# Substitutions in a minibinder against a Streptomyces putative phosphopantetheine attachment site

The surface this binder covers is mostly helical: a hydrophobic patch of leucine, valine, methionine and phenylalanine, along with glutamates, a serine, a glutamine and a loop histidine. It belongs to a Streptomyces protein annotated as a putative phosphopantetheine attachment site.

Target sequence: MTGQQITEAQTAHPDNLAVAWVGELLEESDLSAQDNFLDLGGHSVLALELSERVKKDLGVDLDMQILFERSIGEALADAVTRARTAK

The 64-residue binder meets it with two helices and the loop between them.

Starting binder: SSIEIFERLLKEAQDIKEKYKNGKPDKRLSFLKDPEEGVEKAEKAIELNEELIEENEKKAALNN

Predicted structure:
């Protein structure tokens, strides 16, 4: 079942990935793709955990500057775009 | 500024590392109770923020 989850993540909308993965990581259910990771209570150790999930499921590194400065939806959109344009 | 954000995150990562070295896990990382793993992850976060600071200092220097 985990393999199907990873495949669906590669085709899922980045806003949905952001809410699901960040919400799971931070144990937060009241969040939006427009929220900023640090405003949600994240920090750089948690950001690296999120990046490991992005690397495993999408095959790319998460851009930490985008994650820290913009919304979680924007961070995942950047990652999905790079994953889709990588070989 | 971006550098200011990363400098704050660097100090926080250093504090997290010290907490795990002293056997006092970070409350925001409740799932991570192994001190050895906590130190290792905090060290990676320190490196991340140091690299972000360096990259942004280089961009500022190029724009002078």
């Amino acid at each position: 079942m985990t393999g199907q989850q990873i495949t669906e993540a590669q085709t899922a909308h980045p806003d949905n990935l952001a809410v699901a993965w960040v919400g799971e990581l931070l144990e937060e259910s009241d969040l939006s793709a427009q929220d900023n990771f640090l405003d949600l209570g994240g920090h750089s150790v948690l950001a690296l955990e999120l990046s490991e999930r992005v690397k495993k499921d999408l095959g790319v590194d998460l851009d930490m500057q985008i994650l820290f400065e913009r919304s979680i939806g924007e961070a995942l959109a950047d990652a999905v775009t790079r994953a889709r344009t990588a070989k | 500024s971006s550098i200011e954000i990363f400098e704050r995150l660097l100090k926080e990562a250093q504090d997290i590392k010290e907490k795990y070295k002293n056997g006092k896990p970070d409350k925001r990382l409740s799932f991570l109770k192994d001190p050895e793993e906590g130190v290792e992850k905090a060290e990676k976060a320190i490196e991340l923020n140091e690299e972000l600071i360096e990259e942004n200092e280089k961009k500022a220097a190029l724009n002078n």

All structures here are models, and the effects on binding are computed from them rather than measured. Each step is compared with the baseline, the best design up to that point. Substitutions are always in the binder.

## Step 1: L9S/R28L

Leu9 in helix 1 rests against target Leu38 and Phe68, and Arg28 in the loop against target His43. With serine and leucine in their places, predicted affinity is about the same, so the baseline stays. Ser9 hydrogen-bonds to target Ser44 and Leu28 meets target Leu46, perhaps offsetting the lost packing.

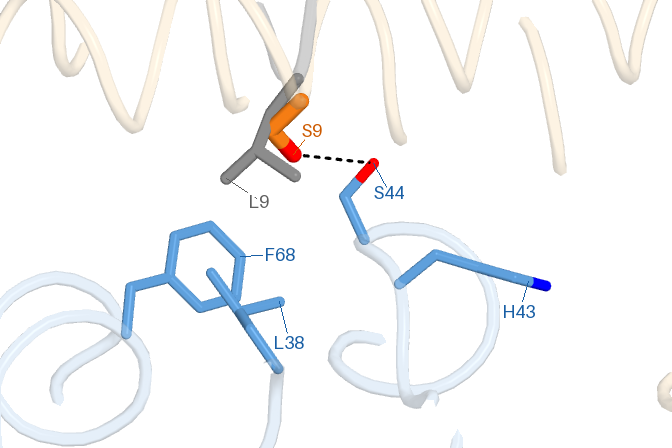
L9S, with the old side chain gray, the new one orange, and target Leu38, His43, Ser44 and Phe68 blue. The close-ups each come from a single predicted structure, whose polar contacts are dashed; the text goes by what most predictions agree on, which may be fewer bonds.

## Step 2: L9V/R28W

The same two residues become valine and tryptophan. This pair underperforms in silico. Val9 keeps leucine's partners and adds target Ser44, but Trp28 finds no stable contact and binder Leu29 leaves target His43, suggesting a loosened loop.

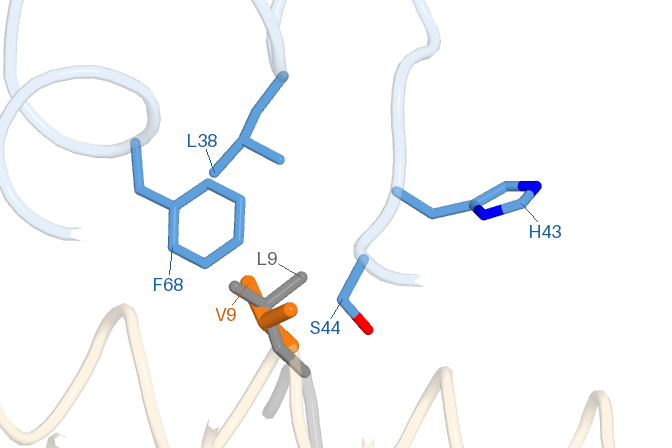
L9V beside target Leu38, Ser44 and Phe68.

## Step 3: R28I/N56H

Isoleucine replaces Arg28 at target His43, and histidine replaces Asn56, which hydrogen-bonds from helix 2 to target Gln65. The variant comes out behind in the prediction. Ile28 shifts to target Leu46 and His56 has no lasting partner, so the missing hydrogen bond may contribute.

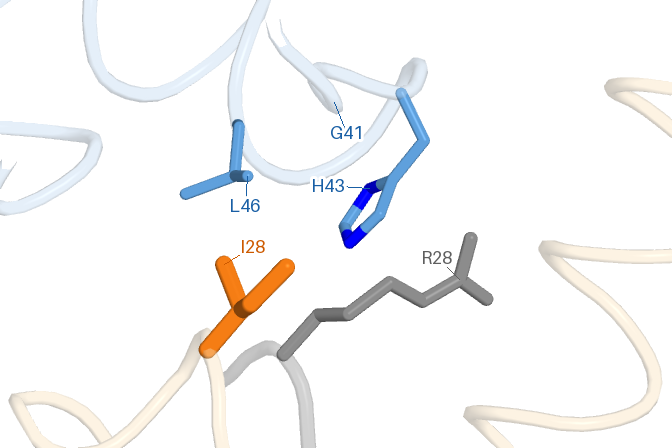
R28I with target Gly41, His43 and Leu46.

## Step 4: K41W/A45Y/L48M

In helix 2, Lys41 forms salt bridges with target Glu49 and Glu52, Ala45 sits on target Ser44 and Val45, and binder Leu48 contacts target Leu48, Met64 and Phe68. Substituting all three is predicted to impair binding severely. The binder cannot be placed reliably; tyrosine may simply overfill alanine's space.

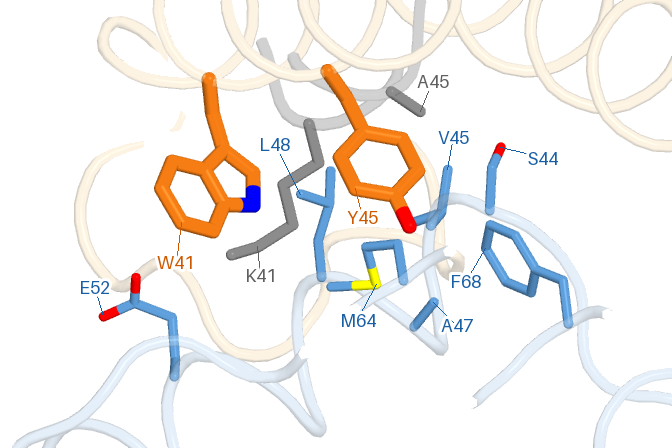
A45Y and K41W near target Ser44, Val45 and Glu52.

## Step 5: L9K/I16L

Leu9, on target Leu38 and Phe68, becomes lysine, while Ile16, further along helix 1 on target His43 and Val45, becomes leucine. Predicted affinity is lower. Lys9 keeps only Leu38, Leu16 just grazes Val45, and binder Glu12 and Leu29 lose His43. Poorer hydrophobic coverage is the likely cost.

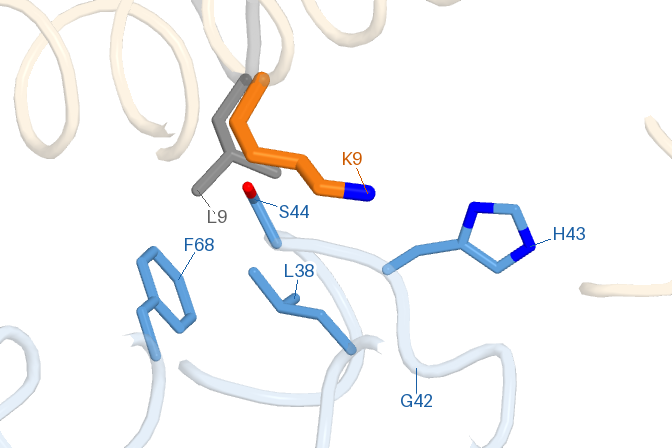
L9K beside target Leu38 and Phe68.

## Step 6: S2K/F6T/A42F

In helix 1, Ser2 hydrogen-bonds to target Glu69 and Phe6 lies on target Gln65 and Phe68; Ala42 in helix 2 brushes target Val45. The triple substitution is far inferior by the score. No dependable binding geometry emerges, so contacts cannot apportion the blame.

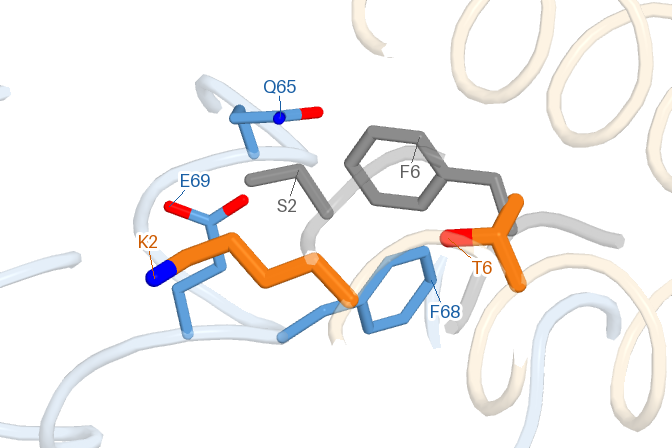
S2K and F6T with target Gln65, Phe68 and Glu69.

## Step 7: S2A/R28D/N49F

Ser2 and helix 2's Asn49 hydrogen-bond to target Glu69 and Ser44 respectively, and Arg28 leans on target His43. Replacing them is predicted to impair binding. Ala2 meets target Gln65, Phe49 covers target Ser44 and Phe68, and Asp28 hardly engages. The new packing apparently fails to repay the lost hydrogen bonds.

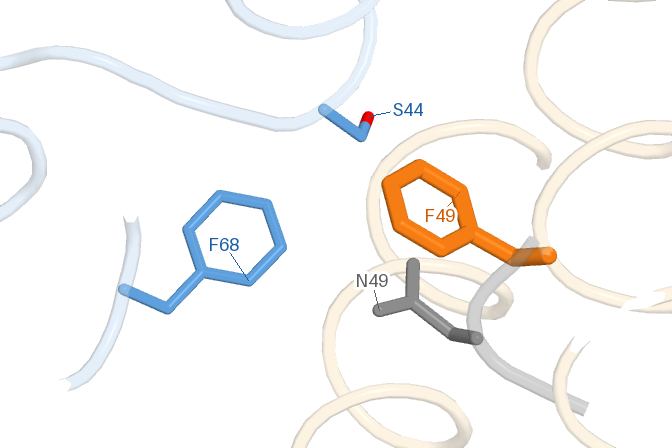
N49F beside target Ser44 and Phe68.

## Step 8: K44A/L62A

Two helix 2 residues become alanine: Lys44, which skims target Leu48, and Leu62, which has no regular partner. The pair outperforms the baseline in silico and is carried forward. Contacts are essentially unchanged and do not explain the gain, though alanine's preference for helices could help.

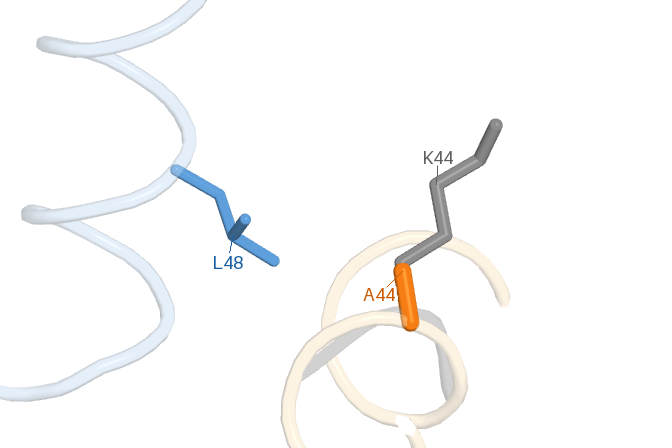
K44A near target Leu48.

## Step 9: I16V/A42I

Ile16, on target His43 and Val45, loses a methyl group, while Ala42, at the edge of Val45, grows to isoleucine. Predicted affinity is much lower. Val16 loses its hold, Ile42 adds nothing, and binder Glu12 and Leu29 part from target His43 and Leu46 respectively. Valine may be too short here.

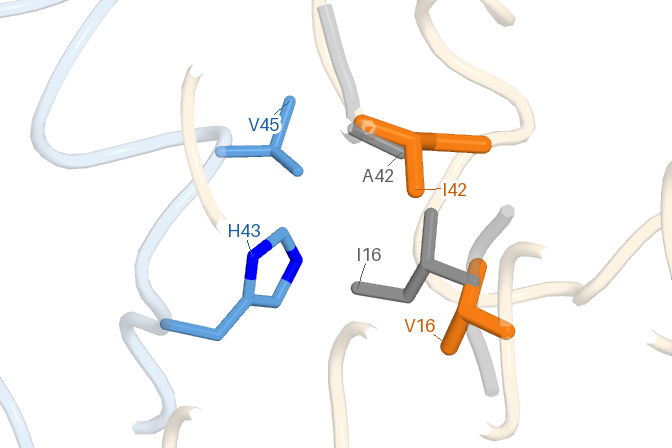
I16V and A42I with target His43 and Val45.

## Step 10: F6T/F31L

Two aromatic rings are exchanged: Phe6, on target Gln65 and Phe68, and the loop's Phe31, on target Leu46 and Glu49. The result is inferior by the score. Neither replacement keeps a steady contact, probably for lack of reach.

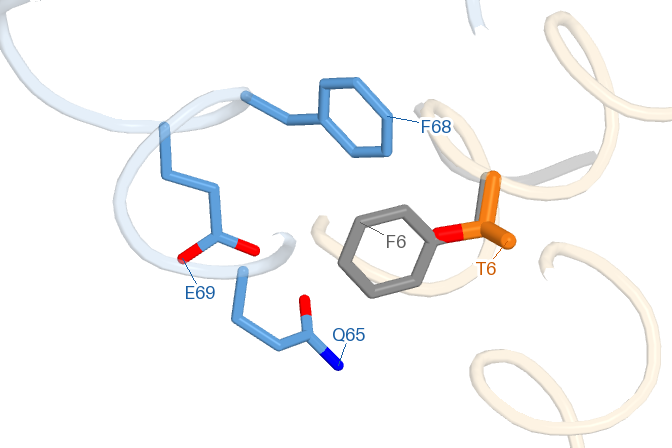
F6T beside target Gln65, Phe68 and Glu69.

## Step 11: L9F/K41S

Phenylalanine replaces Leu9 at target Leu38 and Phe68, and serine replaces Lys41, now salt-bridged to target Glu52. The design comes out far behind in the prediction. Phe9 adds target His43 and Ser44, but binder Leu48 and Leu52 both leave Phe68, and the salt bridge disappears. The ring may wedge helix 2 away.

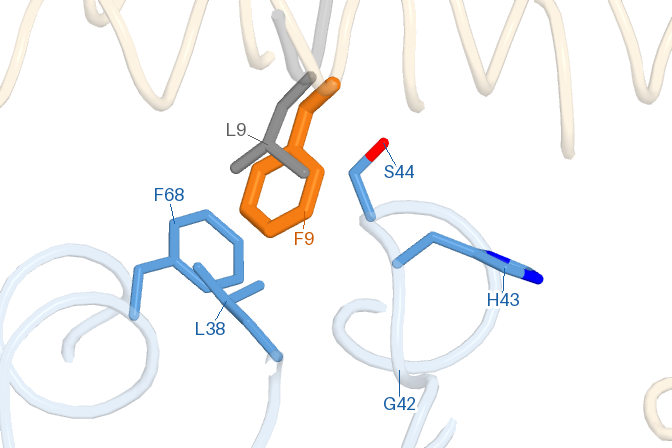
L9F among target Leu38, His43, Ser44 and Phe68.

## Step 12: F6R/L52T

Phe6 and helix 2's Leu52 both press on target Phe68, with Phe6 also touching target Gln65. The arginine and threonine version underperforms badly in silico. Arg6 retains Phe68 and hydrogen-bonds to Gln65, but binder Asn56 loses its own bond there and Thr52 disengages. Polar side chains seem poor cover for this aromatic patch.

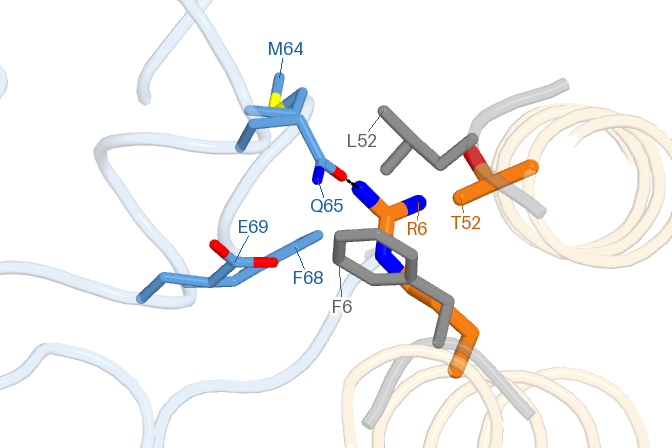
F6R and L52T around target Gln65 and Phe68.

## Step 13: R28S/N49D

In this baseline, Arg28 touches target Gly41 and Leu46 and hydrogen-bonds to the glycine's backbone, while Asn49 bonds to target Ser44. Serine and aspartate together are predicted to improve binding, and both join the baseline. Ser28 hydrogen-bonds to target His43, which binder Leu9 now also reaches, and Asp49 keeps the Ser44 bond. A closer fit at the histidine or a stronger, charged acceptor could be responsible.

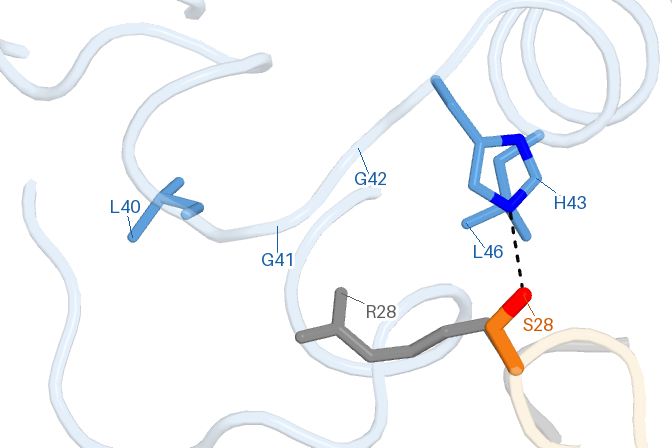
R28S with target Gly41, His43 and Leu46.

## Step 14: L9I/L29E

Leu9, on target Leu38, His43 and Phe68, becomes isoleucine; the loop's Leu29, across target His43, Val45 and Leu46, becomes glutamate. By the score, this is far inferior. Ile9 trades His43 for target Ser44, Glu29 scarcely reaches His43, and binder Ser28 loses its hydrogen bond. A carboxylate probably suits this nonpolar spot poorly.

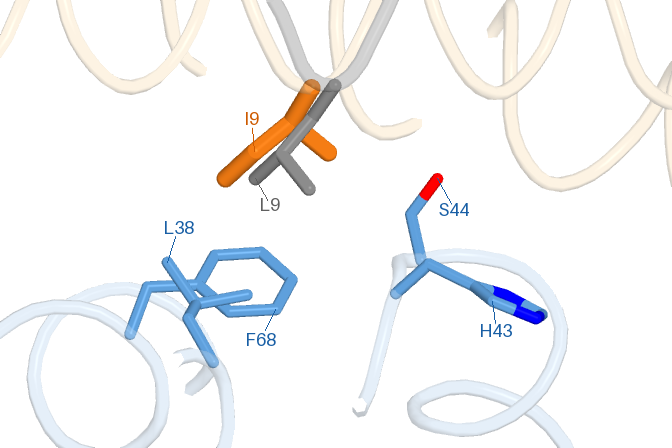
L9I beside target Leu38, His43, Ser44 and Phe68.

## Step 15: F6L/K41M

Leucine replaces Phe6 at target Gln65 and Phe68, and methionine replaces Lys41, which pairs with target Glu49 and Glu52. The prediction is roughly level, and neither is kept. Leu6 holds Phe68, while Met41 lies along target Val45, Leu48 and Glu49, so packing may compensate for the salt bridges.

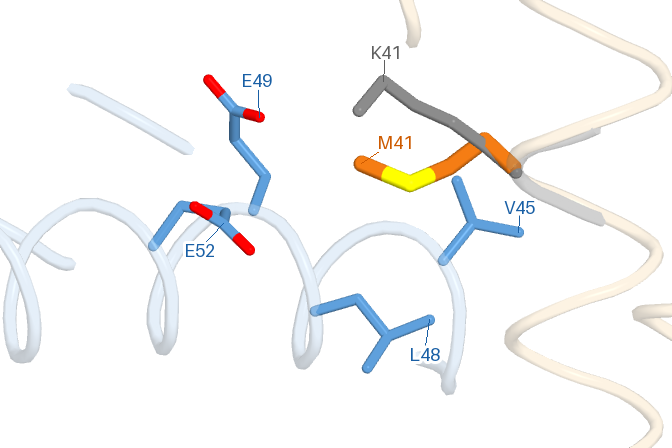
K41M with target Val45, Leu48, Glu49 and Glu52.

## Step 16: E4A/E7K/L32I

Glu4 and Glu7 in helix 1 have no consistent target partners, and the loop's Leu32 only brushes target Val45. The substituted design comes out ahead in the prediction and becomes the baseline. None of the new residues steadily touches the target, leaving the gain unexplained by contacts. Less negative charge near an acidic surface is one possibility.

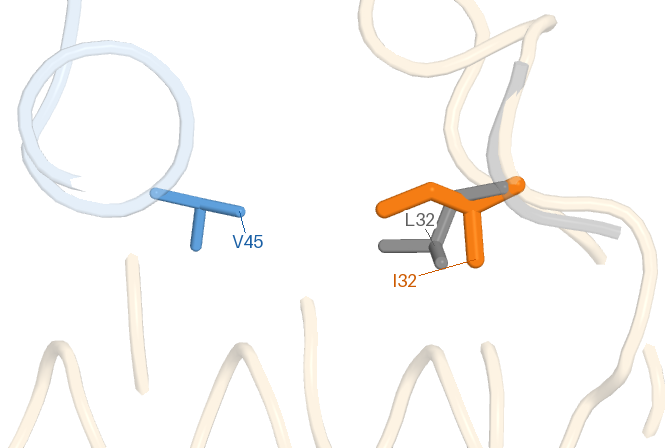
L32I near target Val45.

## Step 17: S2H/A45Q

Ser2, bonded to target Glu69, becomes histidine, and Ala45, against target Ser44 and Val45, becomes glutamine. Predicted affinity is far lower. As in step 4, enlarging position 45 accompanies an uncertain placement, which suggests crowding, although neither step isolates it.

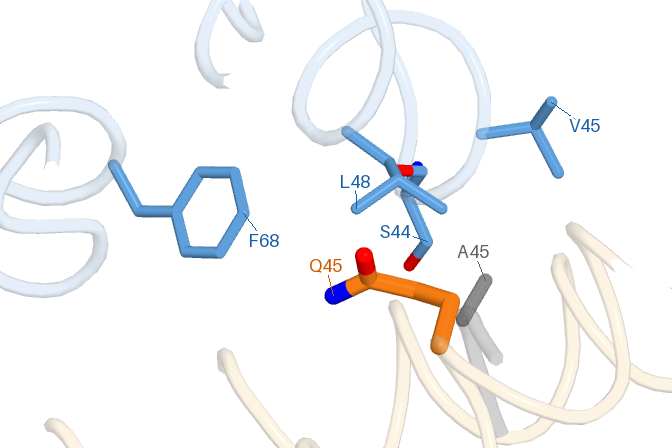
A45Q among target Ser44, Val45, Leu48 and Phe68.

## Step 18: L9Y/I16Q

Leu9 covers target Leu38, His43 and Phe68, and Ile16 covers target His43 and Val45. Tyrosine and glutamine here are predicted to impair binding greatly. Tyr9 misses Phe68, Gln16 makes only glancing contact, and binder Phe31 loses a contact with target Leu25. Both shape and polarity may be mismatched.

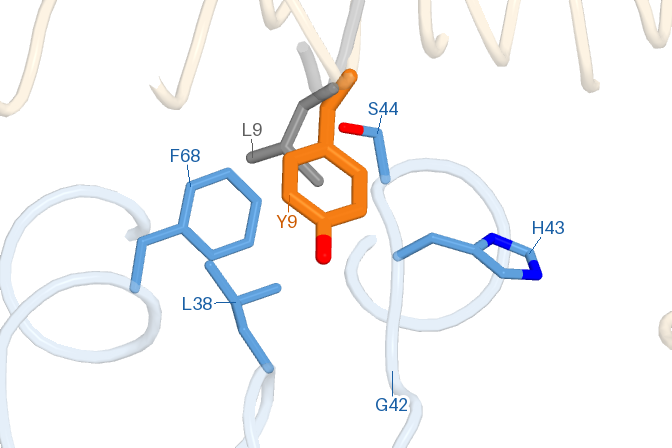
L9Y beside target Leu38, His43 and Phe68.

## Step 19: I16H/D26L/N56Q

Ile16 rests on target His43 and Val45, the loop's Asp26 skims His43, and Asn56 bonds to target Gln65. The variant underperforms by a wide margin in silico. His16 keeps both partners, but Leu26 has none, Gln56 loses the hydrogen bond, and binder Glu12 and Ser28 release His43. Disrupted neighboring contacts probably contribute.

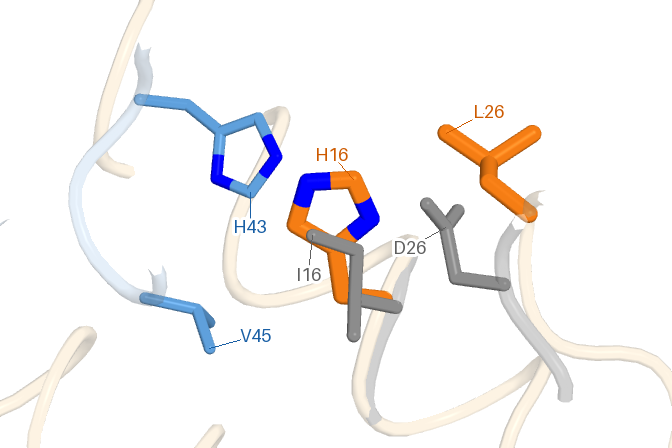
I16H and D26L with target His43 and Val45.

## What this target wants from a binder

The best design overall comes from step 16 and carries E4A/E7K/R28S/L32I/K44A/N49D/L62A. It is far superior to the start by the score, with a confidently modelled interface.

Final binder: SSIAIFKRLLKEAQDIKEKYKNGKPDKSLSFIKDPEEGVEKAEAAIELDEELIEENEKKAAANN

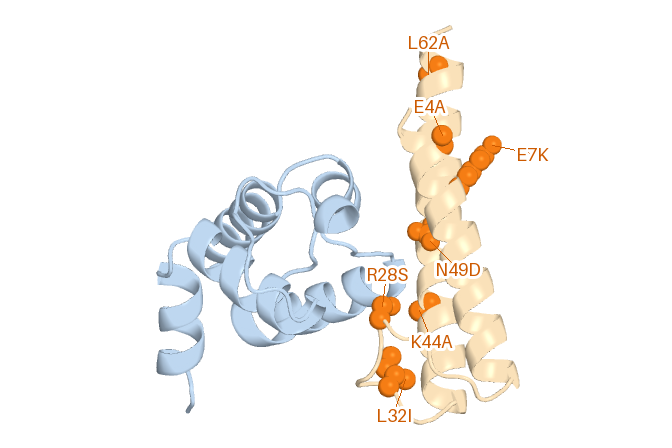
The final complex, with the target pale blue, the binder pale orange, and side chains that differ from the start as orange spheres.

The predictions favor hydrophobic cover for two areas. Binder Phe6, Leu9, Leu48 and Leu52 surround target Phe68, while binder Ile16, Leu29 and Phe31 spread over target His43, Val45 and Leu46. Between them, binder position 45 appears to need something as small as alanine.

Short polar side chains are favored for the hydrogen bonds: binder Ser2, Ser28, Asp49 and Asn56 pair with target Glu69, His43, Ser44 and Gln65 respectively. Binder Lys41 supplies a salt bridge to target Glu49, though methionine is tolerated alongside F6L.

The predictions argue against bulk at binder position 45, aromatic rings at 9, polar residues at 6, an acid at 29, and every tested replacement of Ile16. Because substitutions always come in groups, each preference is an inference. The combinations that improve predicted binding leave the main hydrophobic contacts in place and adjust the polar and peripheral residues around them.